# An antibody Fv against a TIGR03067 domain-containing protein

The binder covers a patch of β-strands and neighbouring loops on the TIGR03067 domain-containing protein from a Bacteroidota bacterium. This surface includes the target's N-terminus, a glycine-rich turn, and hydrophobic side chains interspersed with lysine and arginine.

Target sequence: MKLDGSWNAVDAQLGGQHIDEQYISEITLVVQNDNYESIFGGKIDKGTVKYFPYSIPMAVDMAATEGPNSGKIIKAIYKSSGGYLFVCYNITEGDRPKTFVSTPENQFYLVRYKRAQK

Starting Fv: VH: EVQLVESGGGLVQPGGSLRLSCVASGLTSNNYVMSWVRQAPGKGLEWVSAINGAGGPTYYSDSVKGRFTISRDSSMNTLYLQMDSLRVEDTAVYFCARQLDYDDPGIPDEDQTFYYWGQGTLVTVSS VL: QSVVTQPPSVSAAPGQKVTISCSGGSFDSIIYIVSWYQQLPGTAPKLLIYDNDERASGIPDRFSGSKSGTSATLDITGLQTGDEADYYCGTDPEDGYSYVFGGGTKLTVL

All structures and binding effects described here are computed, and none is measured. Numbering is sequential along each chain rather than by an antibody scheme. Binder residues carry VH or VL, and residues without that prefix belong to the target. Each mutant is made from, and compared with, the baseline, meaning the best design so far.

## CDR-H2 at the rim

VH Y59→D replaces a tyrosine that rests against target I56. The mutant ranks worse than the starting design. The aspartate finds no lasting partner, the pose shifts, and CDR-H3 loses its backbone hydrogen bond to S80. A short, charged side chain is probably a poor substitute for a ring beside isoleucine.

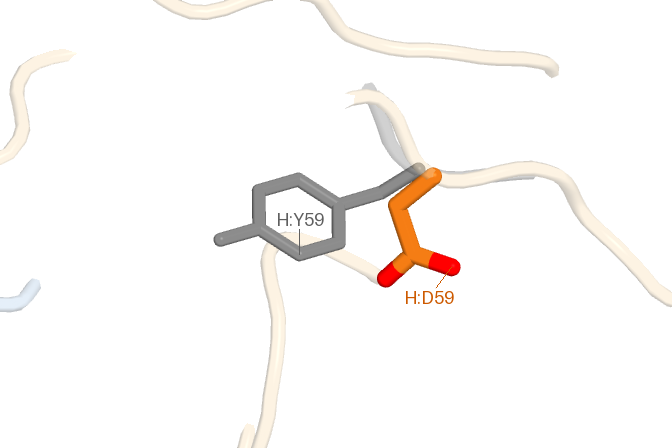
VH Y59→D, with the old binder laid onto the new pose, the old side chain gray and the new one orange; target residues, blue in close-ups, are too distant to be drawn. Here and below, any dashes link polar atoms that lie close in one sampled model; a bond that most other predictions lack is treated as absent in the text.

## The target's N-terminus and the CDR-L1 edge

VH I107→Y alters a CDR-H3 residue nestled among target M1, L3, W7 and S80. Predicted affinity stays about level, and the edit is not kept. Of those partners the tyrosine retains only M1, but it adds a hydrogen bond to the backbone of D4, which may offset the lost packing.

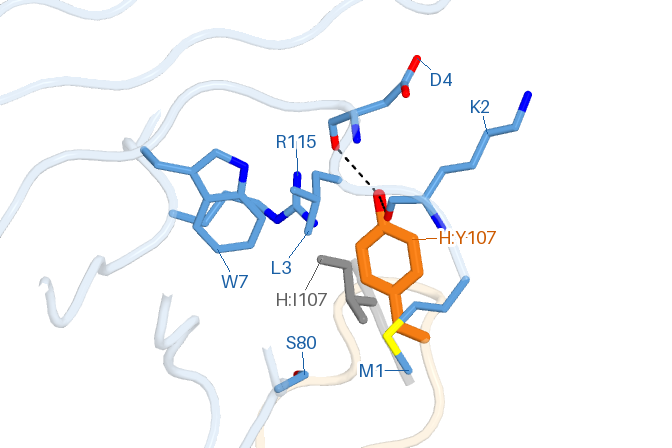
VH I107→Y among target M1, L3, D4, W7 and S80.

VL S26→I changes a CDR-L1 serine that only grazes target V101. The ranking hardly moves, so the serine stays. Isoleucine makes no steady contact, suggesting that this position is too peripheral for a hydrophobic side chain to help.

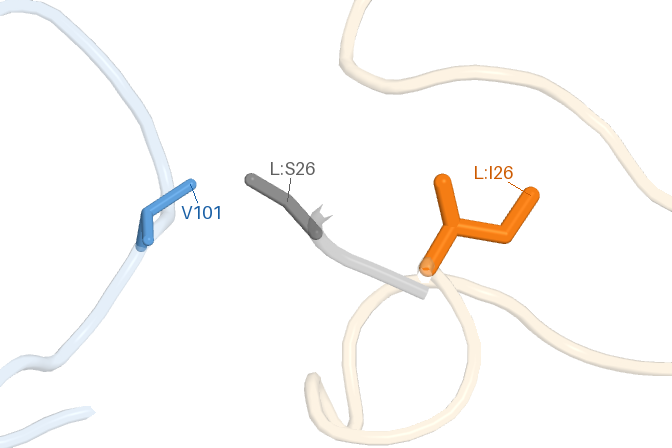
VL S26→I near target V101.

VH G106→M and VH P108→Q come together in CDR-H3, where the glycine brushes target R115 and the proline lies against M1. This mutant is expected to be a weaker binder. Neither new side chain settles on the target, and the pose shifts, breaking the contacts of VH I107 and VH E110 with S80. Glycine and proline both influence backbone shape, so an altered loop is a plausible cause, though the effects of the two edits cannot be separated.

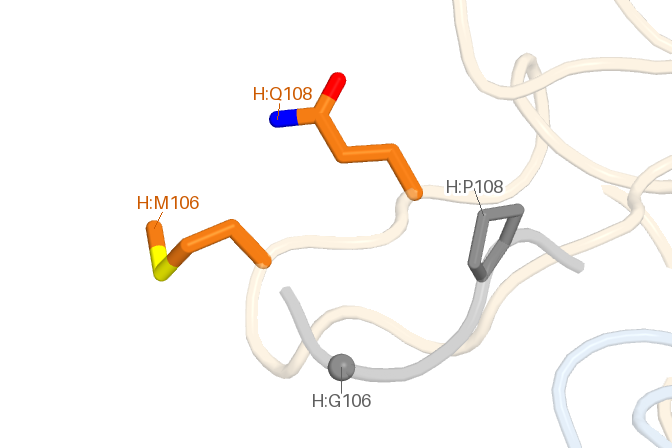
VH G106→M and VH P108→Q, with the old binder laid onto the new pose and no target residue near enough to draw.

VH I107→F is paired with VL G96→Y. The isoleucine touches target M1, L3, W7 and S80, while the CDR-L3 glycine hydrogen-bonds to K79 through its backbone. The pair ranks about level with the baseline and is not carried forward. Phenylalanine gives up W7 but reaches M58, Y78 and K79, whereas the tyrosine has no stable partner. A gain at one site might cancel a loss at the other, or both edits might be neutral.

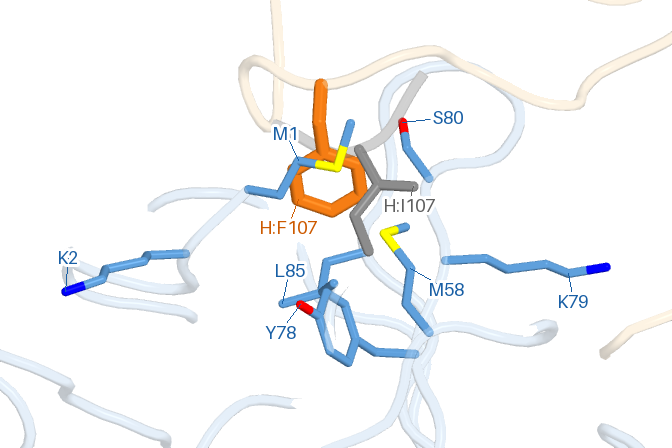
VH I107→F with target M1, M58, Y78, K79 and S80, the old binder laid onto the new pose.

VH P108→L and VL D28→I replace the proline on target M1 and an aspartate that leans on H18 and hydrogen-bonds to it. Predicted affinity falls. Leucine merely skims S80, and the isoleucine bonds to Q13 through its backbone instead of engaging H18. In CDR-L3, VL E94 loses its backbone bond to F100. This mutant alone cannot show which edit is responsible.

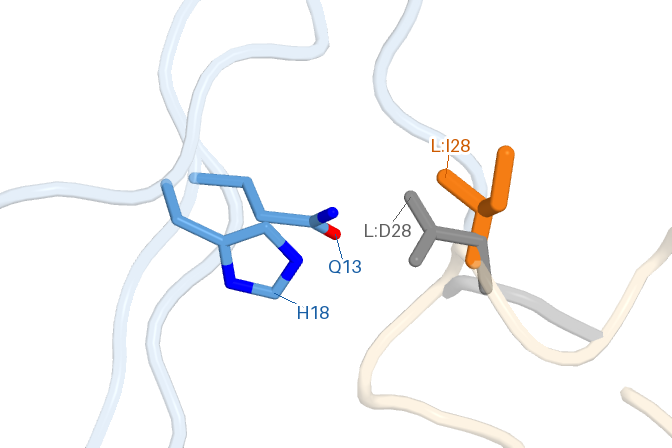
VL D28→I beside target Q13 and H18.

VH P108→L on its own removes the same proline from target M1. The mutant ranks about the same as the baseline, which stands. Leucine again only skims S80, so the proline's contact with M1 appears dispensable. The previous loss therefore points to VL D28→I, alone or in combination, perhaps because isoleucine cannot offer H18 a side-chain hydrogen bond.

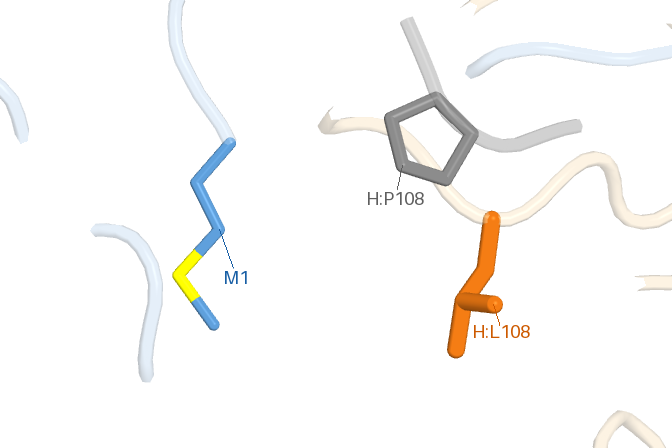
VH P108→L near target M1.

## The light-chain loops around K79 and F100

VL D92→G removes a CDR-L3 carboxylate that forms a salt bridge with target K79 and a hydrogen bond with S81. Predicted affinity is essentially unchanged, and the edit is set aside. Glycine replaces neither interaction. The aspartate's bonds may be worth little more than the cost of stripping water from the groups involved.

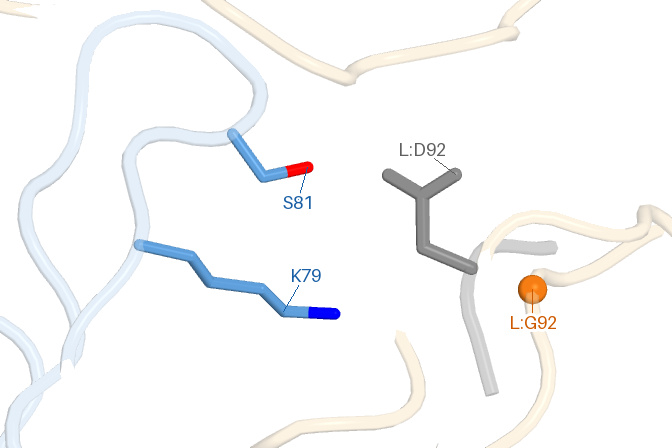
VL D92→G with target K79 and S81.

VH I107→L accompanies VL S29→E. The isoleucine sits among target M1, L3, W7 and S80, and the serine hydrogen-bonds to the backbone of F100. Together the edits rank lower. In a shifted pose, leucine keeps only W7 and S80, while the glutamate lies against H18 and VL D28 loses its hydrogen bond there. VL K67 also ends up near the like-charged R112. This rearrangement may explain the loss, but neither edit is isolated.

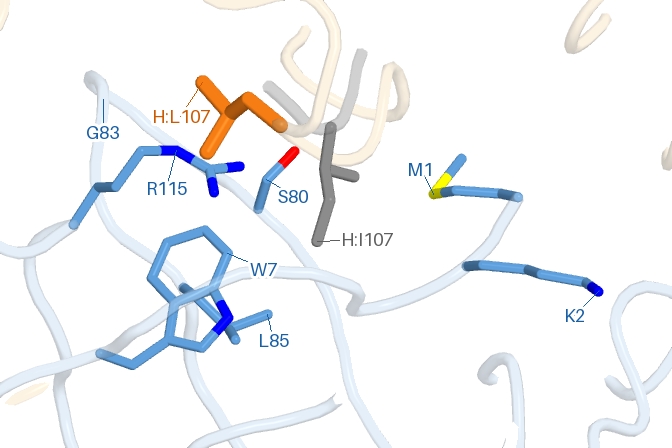
VH I107→L among target M1, W7, S80 and L85.

VL E94→Y changes a residue that contacts target T99 and V101 and pairs its backbone with that of F100. The mutant is expected to bind about as well as the baseline and is not adopted. Tyrosine holds no steady contact, and the salt bridge from VL D92 to K79 disappears too. The contacts do not explain why these losses cost so little.

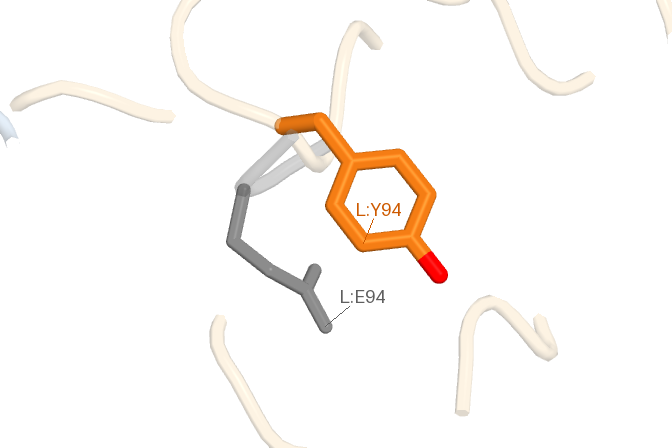
VL E94→Y, with the old binder laid onto the new pose and no target residue within drawing range.

## CDR-H3 along the S80–G83 turn

VH D111→R reverses the charge of a residue that hydrogen-bonds to target S81 and lies against S81 and G82. The result ranks worse. Arginine preserves those contacts, but VH Y102 comes away from G82 and G83, and VH P108 leaves M1. Its bulk may disturb the loop, and a positive charge may be unwelcome on a surface bearing K79, R112 and R115.

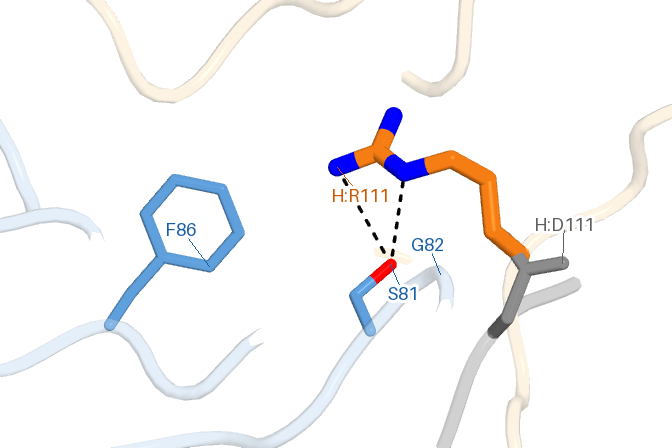
VH D111→R with target S81, G82 and F86.

VH E110→F replaces a glutamate whose contact is a backbone-to-backbone hydrogen bond with target S80. Predicted affinity rises, and this mutant becomes the baseline. The bond to S80 survives, and the residue's backbone now bonds to S81 as well. Since the ring shows no steady packing here, the likely benefit is a better-seated main chain, possibly helped by removing a charge that had no target partner.

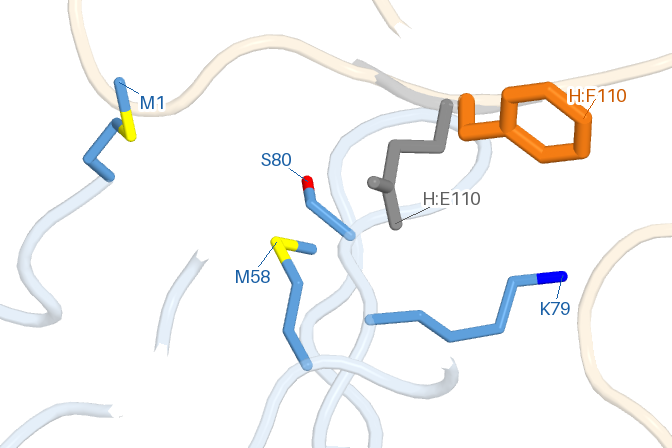
VH E110→F with target M1, M58, K79 and S80.

## CDR-L1 beside F100

VL S29→A, made on the baseline carrying VH F110, removes the hydroxyl that bonds to the backbone of target F100. The mutant ranks far lower. Alanine only brushes Q13, and CDR-H3 rearranges, losing the backbone pairing of VH F110 with S80 and the bond from VH D109 to G82. Earlier mutants lose the serine's bond to F100 without penalty, so that bond alone is an unlikely explanation. Serine may instead help shape CDR-L1.

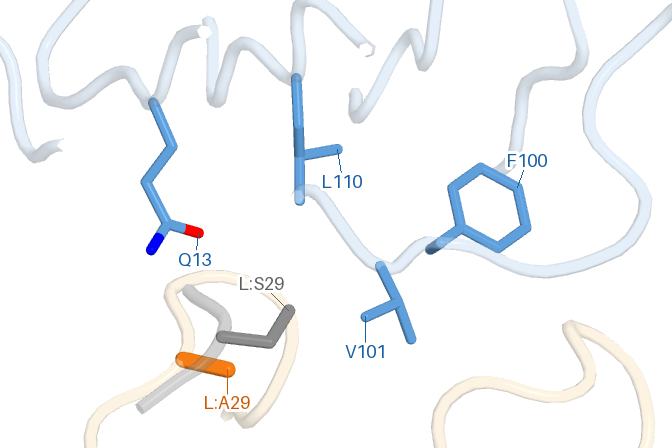
VL S29→A among target Q13, F100, V101 and L110.

## The CDR-H2 and CDR-L2 margins

VH A54→Y and VL D53→S alter two residues with no lasting hold on the target. There is no appreciable change in rank, and neither edit is kept. The new side chains also lack steady contacts, probably because both lie outside the working interface.

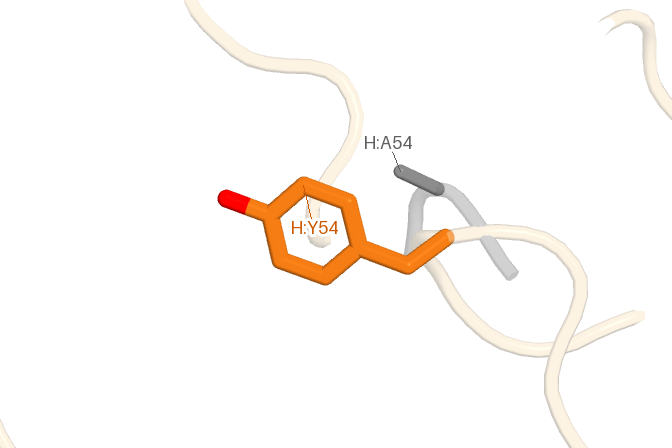
VH A54→Y, with no target residue close enough to appear.

## The K79–F86 face and its turn

VL I31→Y comes with VL D92→E. In the current baseline, the isoleucine rests on target F86 and F100, while the aspartate only just reaches K79 and S81. The mutant is expected to be a stronger binder, and both edits join the baseline. Tyrosine keeps the contacts with the phenylalanines, lies along K79 and hydrogen-bonds to it, and the longer glutamate forms a salt bridge with the same lysine. VH F110 now touches K79 too, and the backbone of VH P105 bonds to R115, although VL S29 loses its bond to F100. Enclosing the lysine plausibly drives the gain, but neither edit can be credited alone.

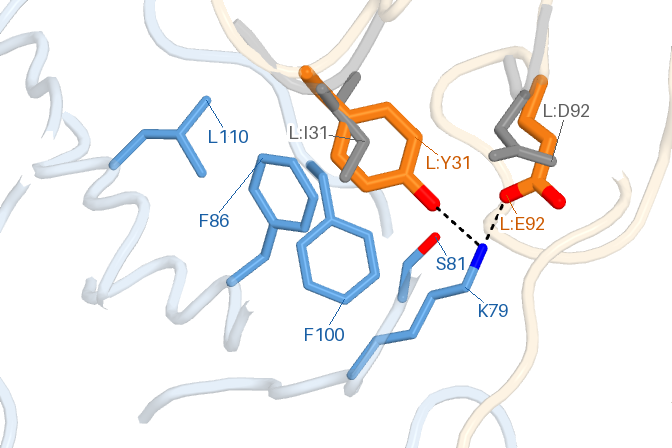
VL I31→Y and VL D92→E with target K79, S81, F86, F100 and L110.

VH P108→F and VH D111→T replace the proline against target M1 and the aspartate against S81 and G82. Predicted affinity falls relative to the new baseline. Phenylalanine makes only glancing contact with M1 and S80, while threonine touches G82 and bonds to its backbone but leaves S81. VH P105 loses R115 and VH I107 loses L3, which suggests a less snug CDR-H3 without showing which edit causes it.

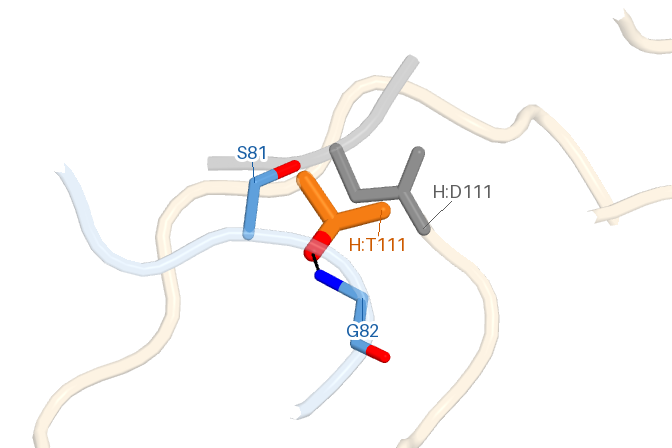
VH D111→T beside target S81 and G82.

VL Y31→W enlarges the ring that sits on target K79, F86 and F100 and hydrogen-bonds to the lysine. This mutant ranks lower, so tyrosine stays. Tryptophan covers the same residues but loses the hydrogen bond, and the bond from VH P105 to R115 also goes. The likely difference is that tyrosine's hydroxyl can accept a hydrogen bond from lysine, whereas the indole NH is a donor.

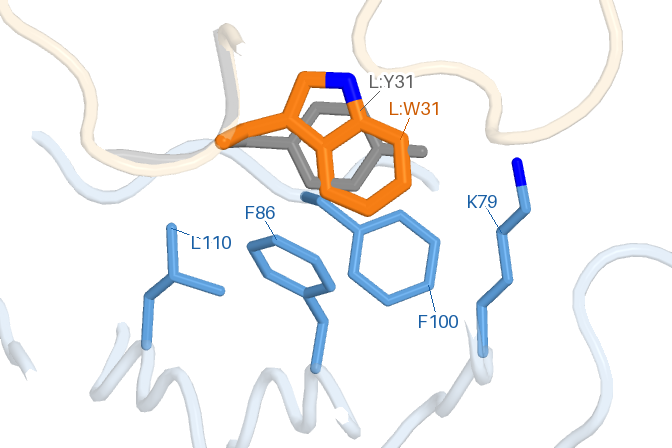
VL Y31→W among target K79, F86, F100 and L110.

## The interface as a whole

The best design carries VH E110→F, VL I31→Y and VL D92→E. It ranks far better than the start, and its interface is predicted with confidence.

Final Fv: VH: EVQLVESGGGLVQPGGSLRLSCVASGLTSNNYVMSWVRQAPGKGLEWVSAINGAGGPTYYSDSVKGRFTISRDSSMNTLYLQMDSLRVEDTAVYFCARQLDYDDPGIPDFDQTFYYWGQGTLVTVSS VL: QSVVTQPPSVSAAPGQKVTISCSGGSFDSIYYIVSWYQQLPGTAPKLLIYDNDERASGIPDRFSGSKSGTSATLDITGLQTGDEADYYCGTEPEDGYSYVFGGGTKLTVL

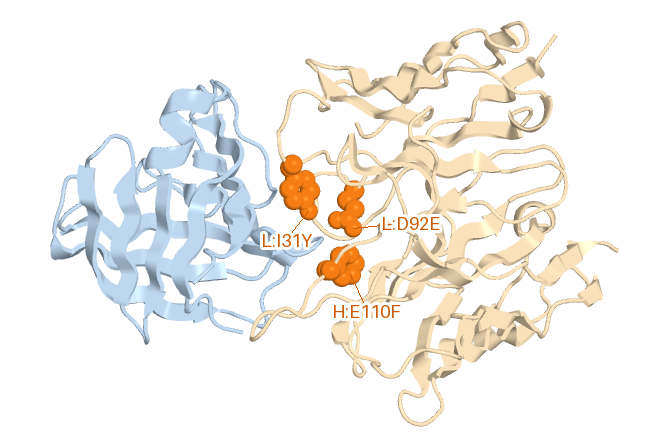
The whole final complex, with the target pale blue, the binder pale orange and the side chains that differ from the start shown as orange spheres.

The predictions favor a CDR-H3 that follows the target's S80–G83 turn closely. Phenylalanine at VH 110 bonds through its backbone to S80 and S81, with VH Y102, VH D109 and VH D111 gathered around the turn. VH 107 suits a large hydrophobic side chain near the target's N-terminus, though aromatic rings show no advantage over isoleucine.

On the light chain, they favor surrounding target K79 with tyrosine at VL 31 and glutamate at VL 92, while VL I30 and VL I33 provide hydrophobic cover for the strands. Acidic side chains suit the edges, where VH D104 meets R115, VL D51 meets R112 and VL D28 meets H18. Several of these positions are never varied, so their roles rest on modelled contacts alone.

The predictions argue for keeping serine at VL 29 and aspartate at VH 111, and for caution in replacing VL D28 or changing VH G106 and VH P108 together. They disfavor tryptophan at VL 31 and aspartate at VH 59, and show no reward for adding bulk where a side chain does not reach the target.